User: I have a nanobody designed against a methyltransferase from Escherichia coli. How does it sit on the target?

Target: MDNGIDWFFNFLYVNDERFLAVKNDSVLSTGAELVHTDFLGYQPDETFDVIVMNPPFLKRSDVKHVMHAIAMLAKRGRLQAILSAGVLFREDTLTKALRERVKQLGGQISPLPDDTFRESGTKVKTARLEIDLRR

Starting nanobody: QVQLVESGGGLVQAGGSLRLSCAASGFTSSSFLMWWYRQAPGKEREWVAAIIVRDGITWYADSVKGRFTISRDNAKNTVYLQMNSLKPEDTAVYYCNVMFTDDSDKEFNYWGQGTQVTVSA

Model: All structures and binding effects here are predictions, and none is a measurement. Numbering is sequential along each chain, with no antibody scheme.

The nanobody's Leu33, Met99 and Thr101 gather around target Phe89, while its Trp35, Tyr37, Met99 and Asn109 meet target Lys125. In CDR2, Ile52 and Trp59 cover target Leu88. Salt bridges join nanobody Arg54 to target Glu91 and nanobody Asp105 to target Arg60.

User: What does changing the nanobody's Ser31 to Lys do?

Model: It is predicted to be neutral. This CDR1 position trades a hydrogen bond to the backbone of target Phe89 for a salt bridge with target Glu91, while nanobody Arg54 stops packing against that glutamate. The gains and losses may cancel. The starting sequence remains the working design.

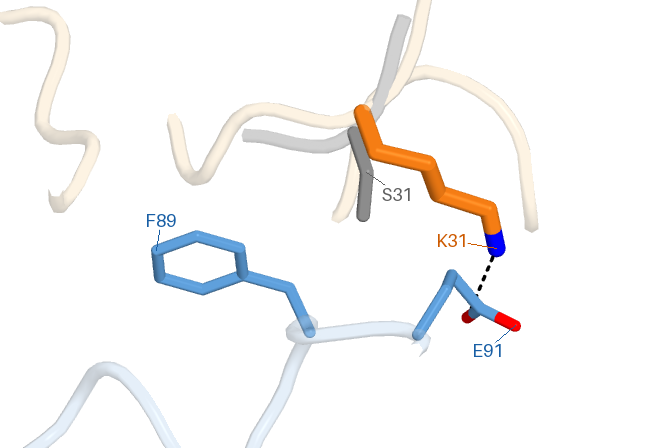
Ser31 to Lys near target Phe89 and Glu91, with the old side chain gray, the new one orange and target residues blue. These views use one predicted model apiece and draw its polar contacts as dashes; the description keeps to bonds found in a majority of the models.

User: What about Ile52 to Ser, Thr101 to Arg and Asp105 to Tyr together?

Model: That variant ranks far worse. Originally, Ile52 rests on target Leu88, and in CDR3, Thr101 lies against target Phe89 and Arg90 while Asp105 pairs with target Arg60. The variant cannot be placed reliably, so its contacts are unknown. Losing a hydrophobic contact and a charge pair could hurt, but this result cannot apportion the blame.

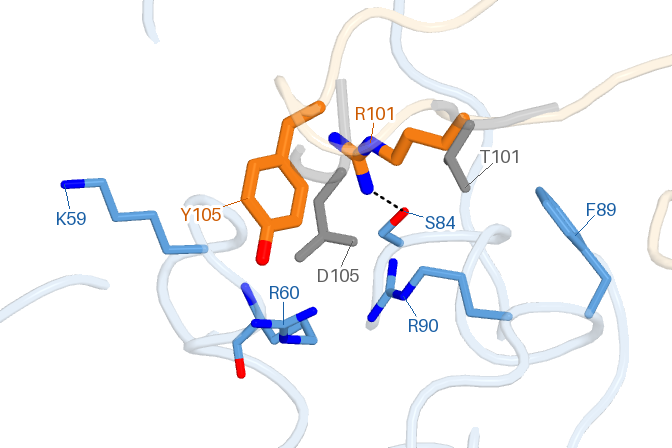
Asp105 to Tyr and Thr101 to Arg, with target Arg60, Phe89 and Arg90.

User: And Met99 to Gln?

Model: Computed binding goes down sharply. Met99, in CDR3, fits among target Ala85, Phe89 and Lys125, and with glutamine no dependable binding arrangement emerges. The side chains are similar in length, so the polar amide probably suits this largely nonpolar spot poorly.

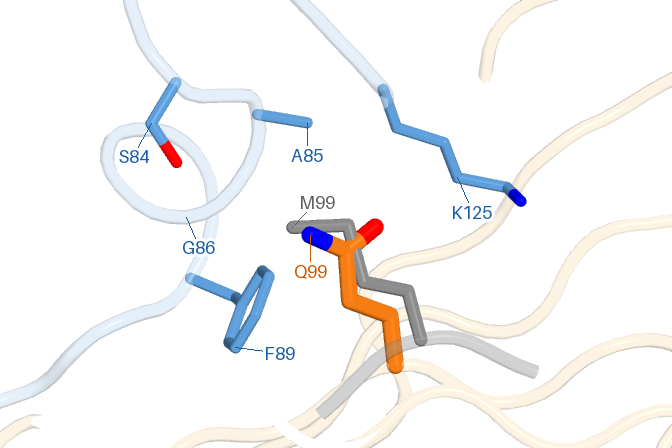
Met99 to Gln among target Ala85, Phe89 and Lys125.

User: What does Thr101 to Arg do alone?

Model: By the model, it makes the nanobody far less likely to bind. Threonine sits against target Phe89 and Arg90, whereas the arginine variant has no trustworthy placement. A long, positive side chain may crowd the site and repel that target arginine. This change alone suffices for a large loss, leaving the separate effects of Ile52 to Ser and Asp105 to Tyr unknown.

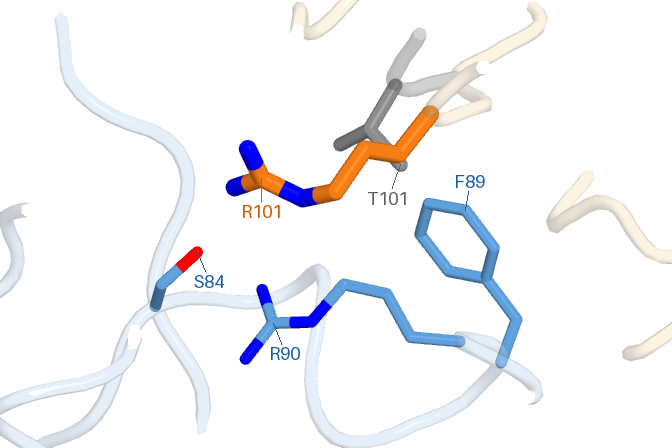
Thr101 to Arg beside target Ser84, Phe89 and Arg90.

User: How does Ser31 to Gly fare?

Model: It ranks better and becomes the working design. Glycine gives up the hydrogen bond to target Phe89 and only grazes that residue. The gains appear in CDR3: Asp103 makes a backbone hydrogen bond to target Arg60, and Glu107 settles against target Lys125, although Asp105 now lies near the like charge of target Asp62. Glycine's flexibility may let the nanobody seat itself differently.

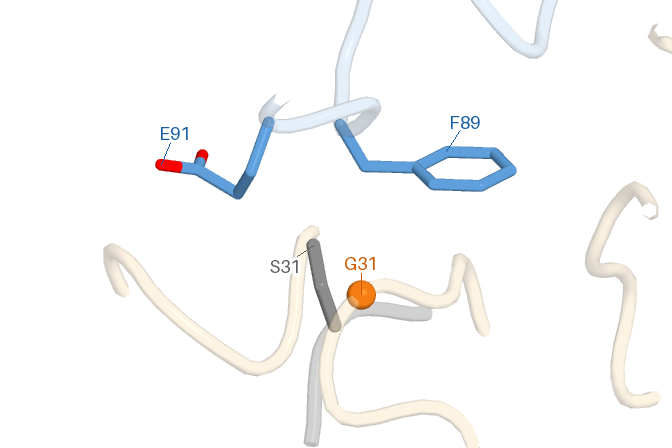
Ser31 to Gly near target Phe89 and Glu91.

User: With Gly31 in place, what about Asn109 to Tyr?

Model: The change is predicted to be strongly deleterious. Asn109, in CDR3, only brushes target Lys125 in the working design, while tyrosine lies against both target Val124 and Lys125. Nanobody Glu107 also gains a hydrogen bond to target Ser84. However, nanobody Asp103, Ser104 and Asp105 lose hydrogen bonds to target Lys59 and Arg60. The bulky ring may win local contact at the cost of displacing the loop.

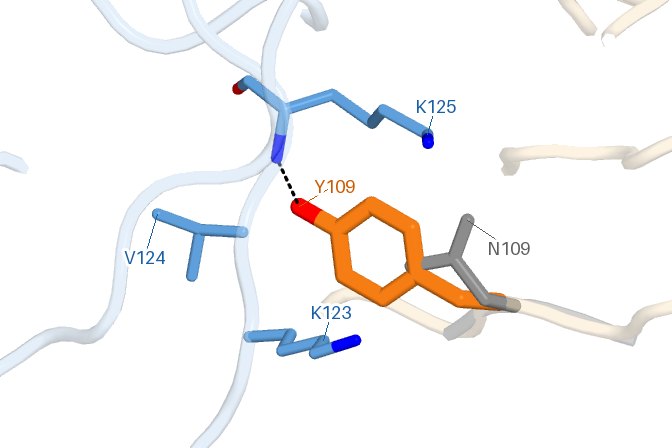
Asn109 to Tyr alongside target Lys123, Val124 and Lys125.

User: What happens with Glu107 to Asp?

Model: Computed binding goes down. Glu107 lies along target Val124 and Lys125 and hydrogen bonds to the latter's backbone. The shorter aspartate instead forms a salt bridge with target Arg90, and nanobody Asp103 and Ser104 lose their backbone hydrogen bonds to target Arg60 and Lys59. Reach seems to matter more here than a new charge pair.

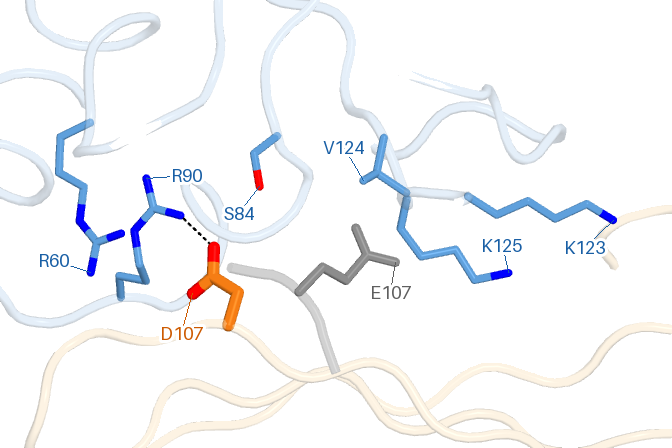
Glu107 to Asp, with target Arg60, Arg90, Val124 and Lys125.

User: And Met99 to Gln on the Gly31 design?

Model: It again ranks far worse. This time the contacts can be read: glutamine still meets target Phe89 and Lys125 but loses target Ala85, and the CDR3 backbone bonds to target Lys59 and Arg60 disappear. A large loss on both backgrounds suggests that methionine's nonpolar fit helps anchor the loop.

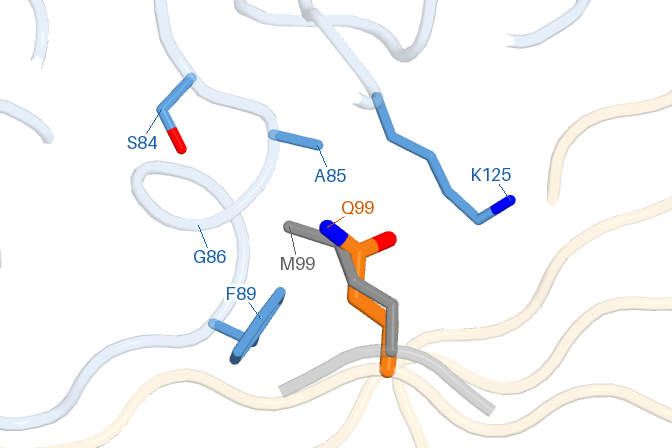
Met99 to Gln, with target Ala85, Gly86, Phe89 and Lys125.

User: What about Glu107 to Gln?

Model: This is predicted to boost binding, and Gln107 joins Gly31 in the working design. Glutamine keeps glutamate's contacts with target Val124 and Lys125 and adds a hydrogen bond to target Ser84. Nanobody Asp105 also ceases to lie close to target Asp62. Unlike aspartate, glutamine preserves the side chain's length, and its amide can both donate and accept hydrogen bonds, which plausibly explains the gain.

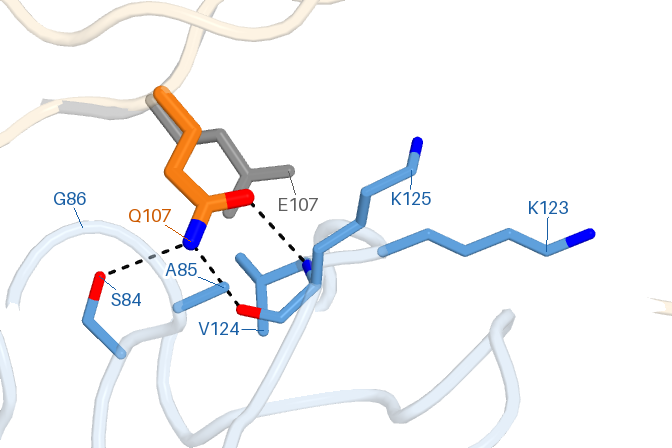
Glu107 to Gln beside target Ser84, Val124 and Lys125.

User: How do Gly31 to Glu, Leu33 to Ala and Ser104 to Asp do together?

Model: Computed binding goes up, and all three enter the working design. Where glycine had little contact, Glu31 rests against target Glu91 and hydrogen bonds to its backbone. Ala33, in CDR1, still meets target Phe89, and nanobody Ile52 now reaches that ring too, perhaps because alanine leaves room. Asp104 keeps serine's backbone bond with target Lys59 and also packs against that lysine, whose positive charge may suit it. Nanobody Asp105 is again near target Asp62. No single change can be given the credit.

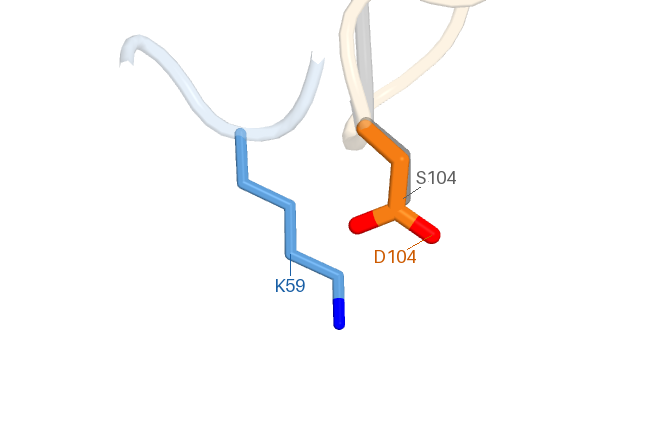
Ser104 to Asp next to target Lys59.

User: What does Asp105 to Asn do from there?

Model: It is predicted to diminish binding. Aspartate forms salt bridges with target Arg60 and Arg90 and hydrogen bonds to the former's backbone. Asparagine instead hydrogen bonds to target Asp62, Ser84 and the backbone of Phe57, and nanobody Thr101 and Asp102 gain bonds to target Arg90. Meanwhile, nanobody Asp104 loses its packing against target Lys59. The new bonds apparently fail to replace a negative charge between the arginines, so Asp105 stays.

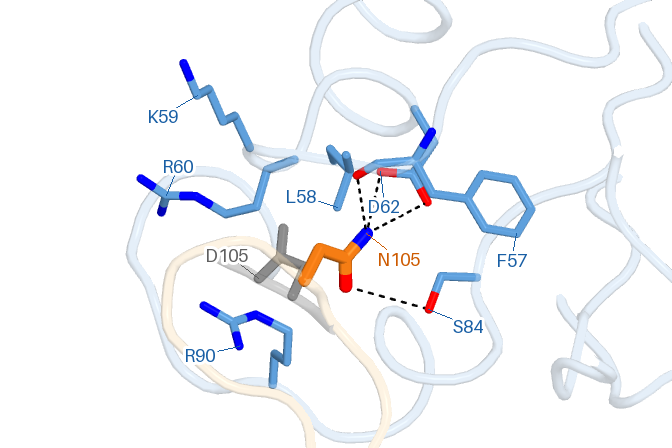
Asp105 to Asn amid target Phe57, Arg60, Asp62, Ser84 and Arg90.

User: And Phe32 to Arg, Val53 to Ile and Lys106 to Tyr as a set?

Model: The variant ranks about the same and is not carried forward. Before and after, position 32 in CDR1 only skims target Phe89, position 53 in CDR2 has no consistent contact, and position 106 in CDR3 hardly reaches target Leu58. These side chains probably contribute little to the interface.

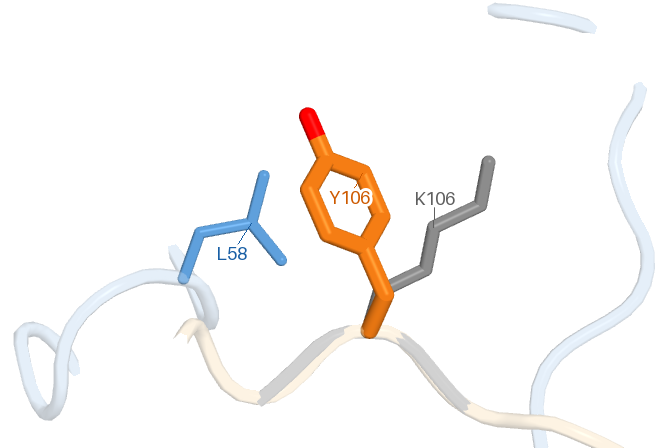
Lys106 to Tyr near target Leu58.

User: What about Phe108 to Ile?

Model: Computed binding is essentially unchanged, so Phe108 stays. Neither side chain makes lasting contact with the target, even though changes at the neighboring CDR3 positions, 107 and 109, do matter.

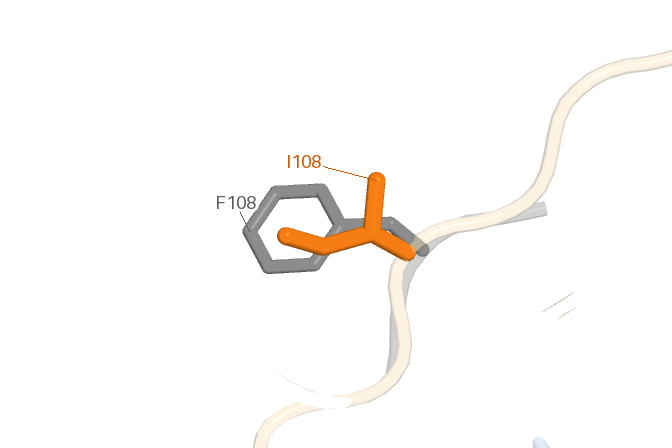
Phe108 to Ile, with no target residue near enough to be drawn.

User: How does Phe32 to Arg do by itself?

Model: It is predicted to be neutral and is left out. Arginine, like phenylalanine, makes only glancing contact with target Phe89. This agrees with the combined variant and argues against a large effect being masked there.

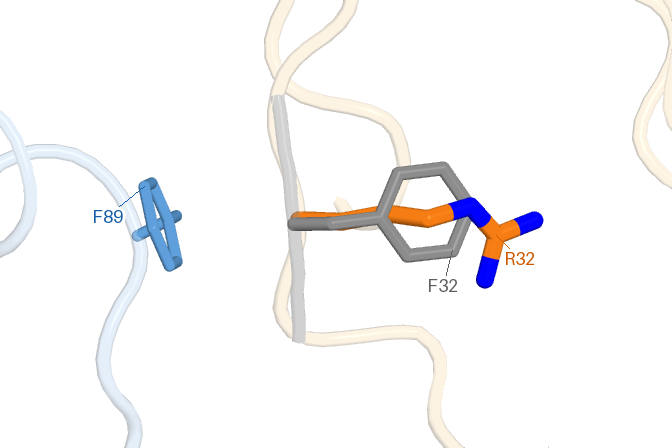
Phe32 to Arg near target Phe89.

User: And Glu31 to Asp?

Model: By the model, the nanobody is about as likely to bind, and Glu31 stays. Aspartate still lies against target Glu91 but lacks the hydrogen bond to its backbone. That bond therefore seems unlikely to be the main reason for the gain when positions 31, 33 and 104 change together.

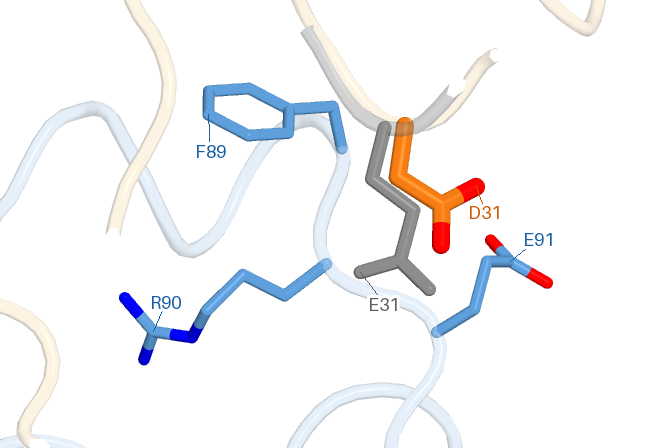
Glu31 to Asp beside target Phe89, Arg90 and Glu91.

User: What happens with Phe100 to Ile?

Model: It ranks level with the working design, which keeps Phe100. Either residue has only marginal contact with target Phe89. Although it lies between the nanobody's sensitive Met99 and Thr101, its side chain probably points away from the surface they engage.

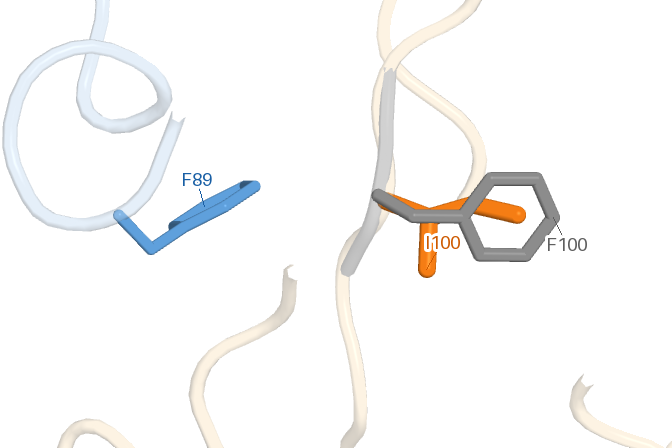
Phe100 to Ile near target Phe89.

User: What about Phe32 to Ile?

Model: Computed binding holds steady, and Phe32 is retained. Isoleucine scarcely meets target Phe89, just like phenylalanine. Aromatic, charged and branched side chains all fare alike here, as expected at the fringe of an interface.

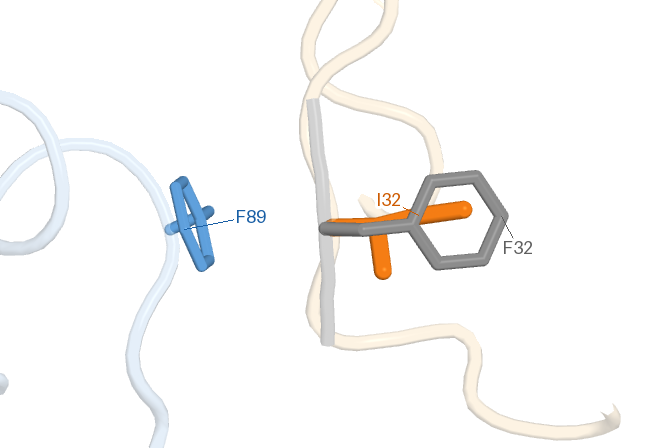
Phe32 to Ile near target Phe89.

User: Which design is best overall?

Model: The working design, which ranks far better than the start and has a confidently predicted interface. It carries Ser31 to Glu, Leu33 to Ala, Ser104 to Asp and Glu107 to Gln.

Final nanobody: QVQLVESGGGLVQAGGSLRLSCAASGFTSSEFAMWWYRQAPGKEREWVAAIIVRDGITWYADSVKGRFTISRDNAKNTVYLQMNSLKPEDTAVYYCNVMFTDDDDKQFNYWGQGTQVTVSA

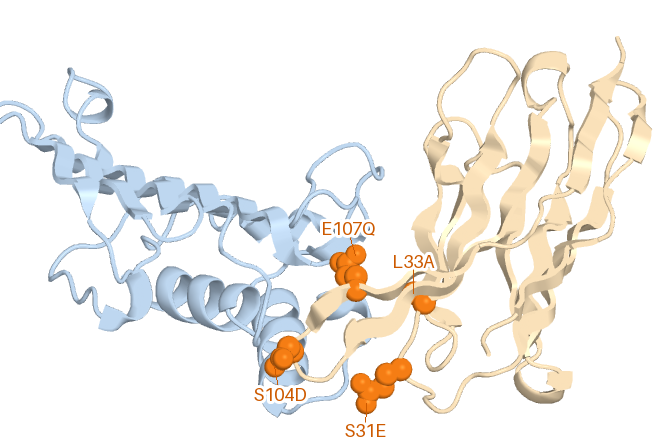
The whole final complex, with the target pale blue, the nanobody pale orange and side chains that differ from the start as orange spheres.

User: What does this target want from a binder?

Model: The predictions favor nonpolar cover for target Ala85, Leu88 and Phe89, supplied by the nanobody's Ala33, Ile52, Trp59 and Met99. Its Trp35, Tyr37 and Asn97 surround target Lys125, though no variant tests them.

In CDR3, they favor a negative charge at 105, between target Arg60 and Arg90, and a long, neutral amide at 107 that reaches target Ser84 and Lys125. The backbone bond from position 104 to target Lys59 also looks worth preserving, since several poorer variants lose it. Nanobody position 31 accepts varied residues, and 32, 53, 100, 106 and 108 tolerate the substitutions tried.

The predictions disfavor a polar amide at 99, arginine at 101, removing the charge at 105, shortening 107 and a bulky tyrosine at 109. A new local contact does not appear to pay when it loosens CDR3's hold on target Lys59 and Arg60.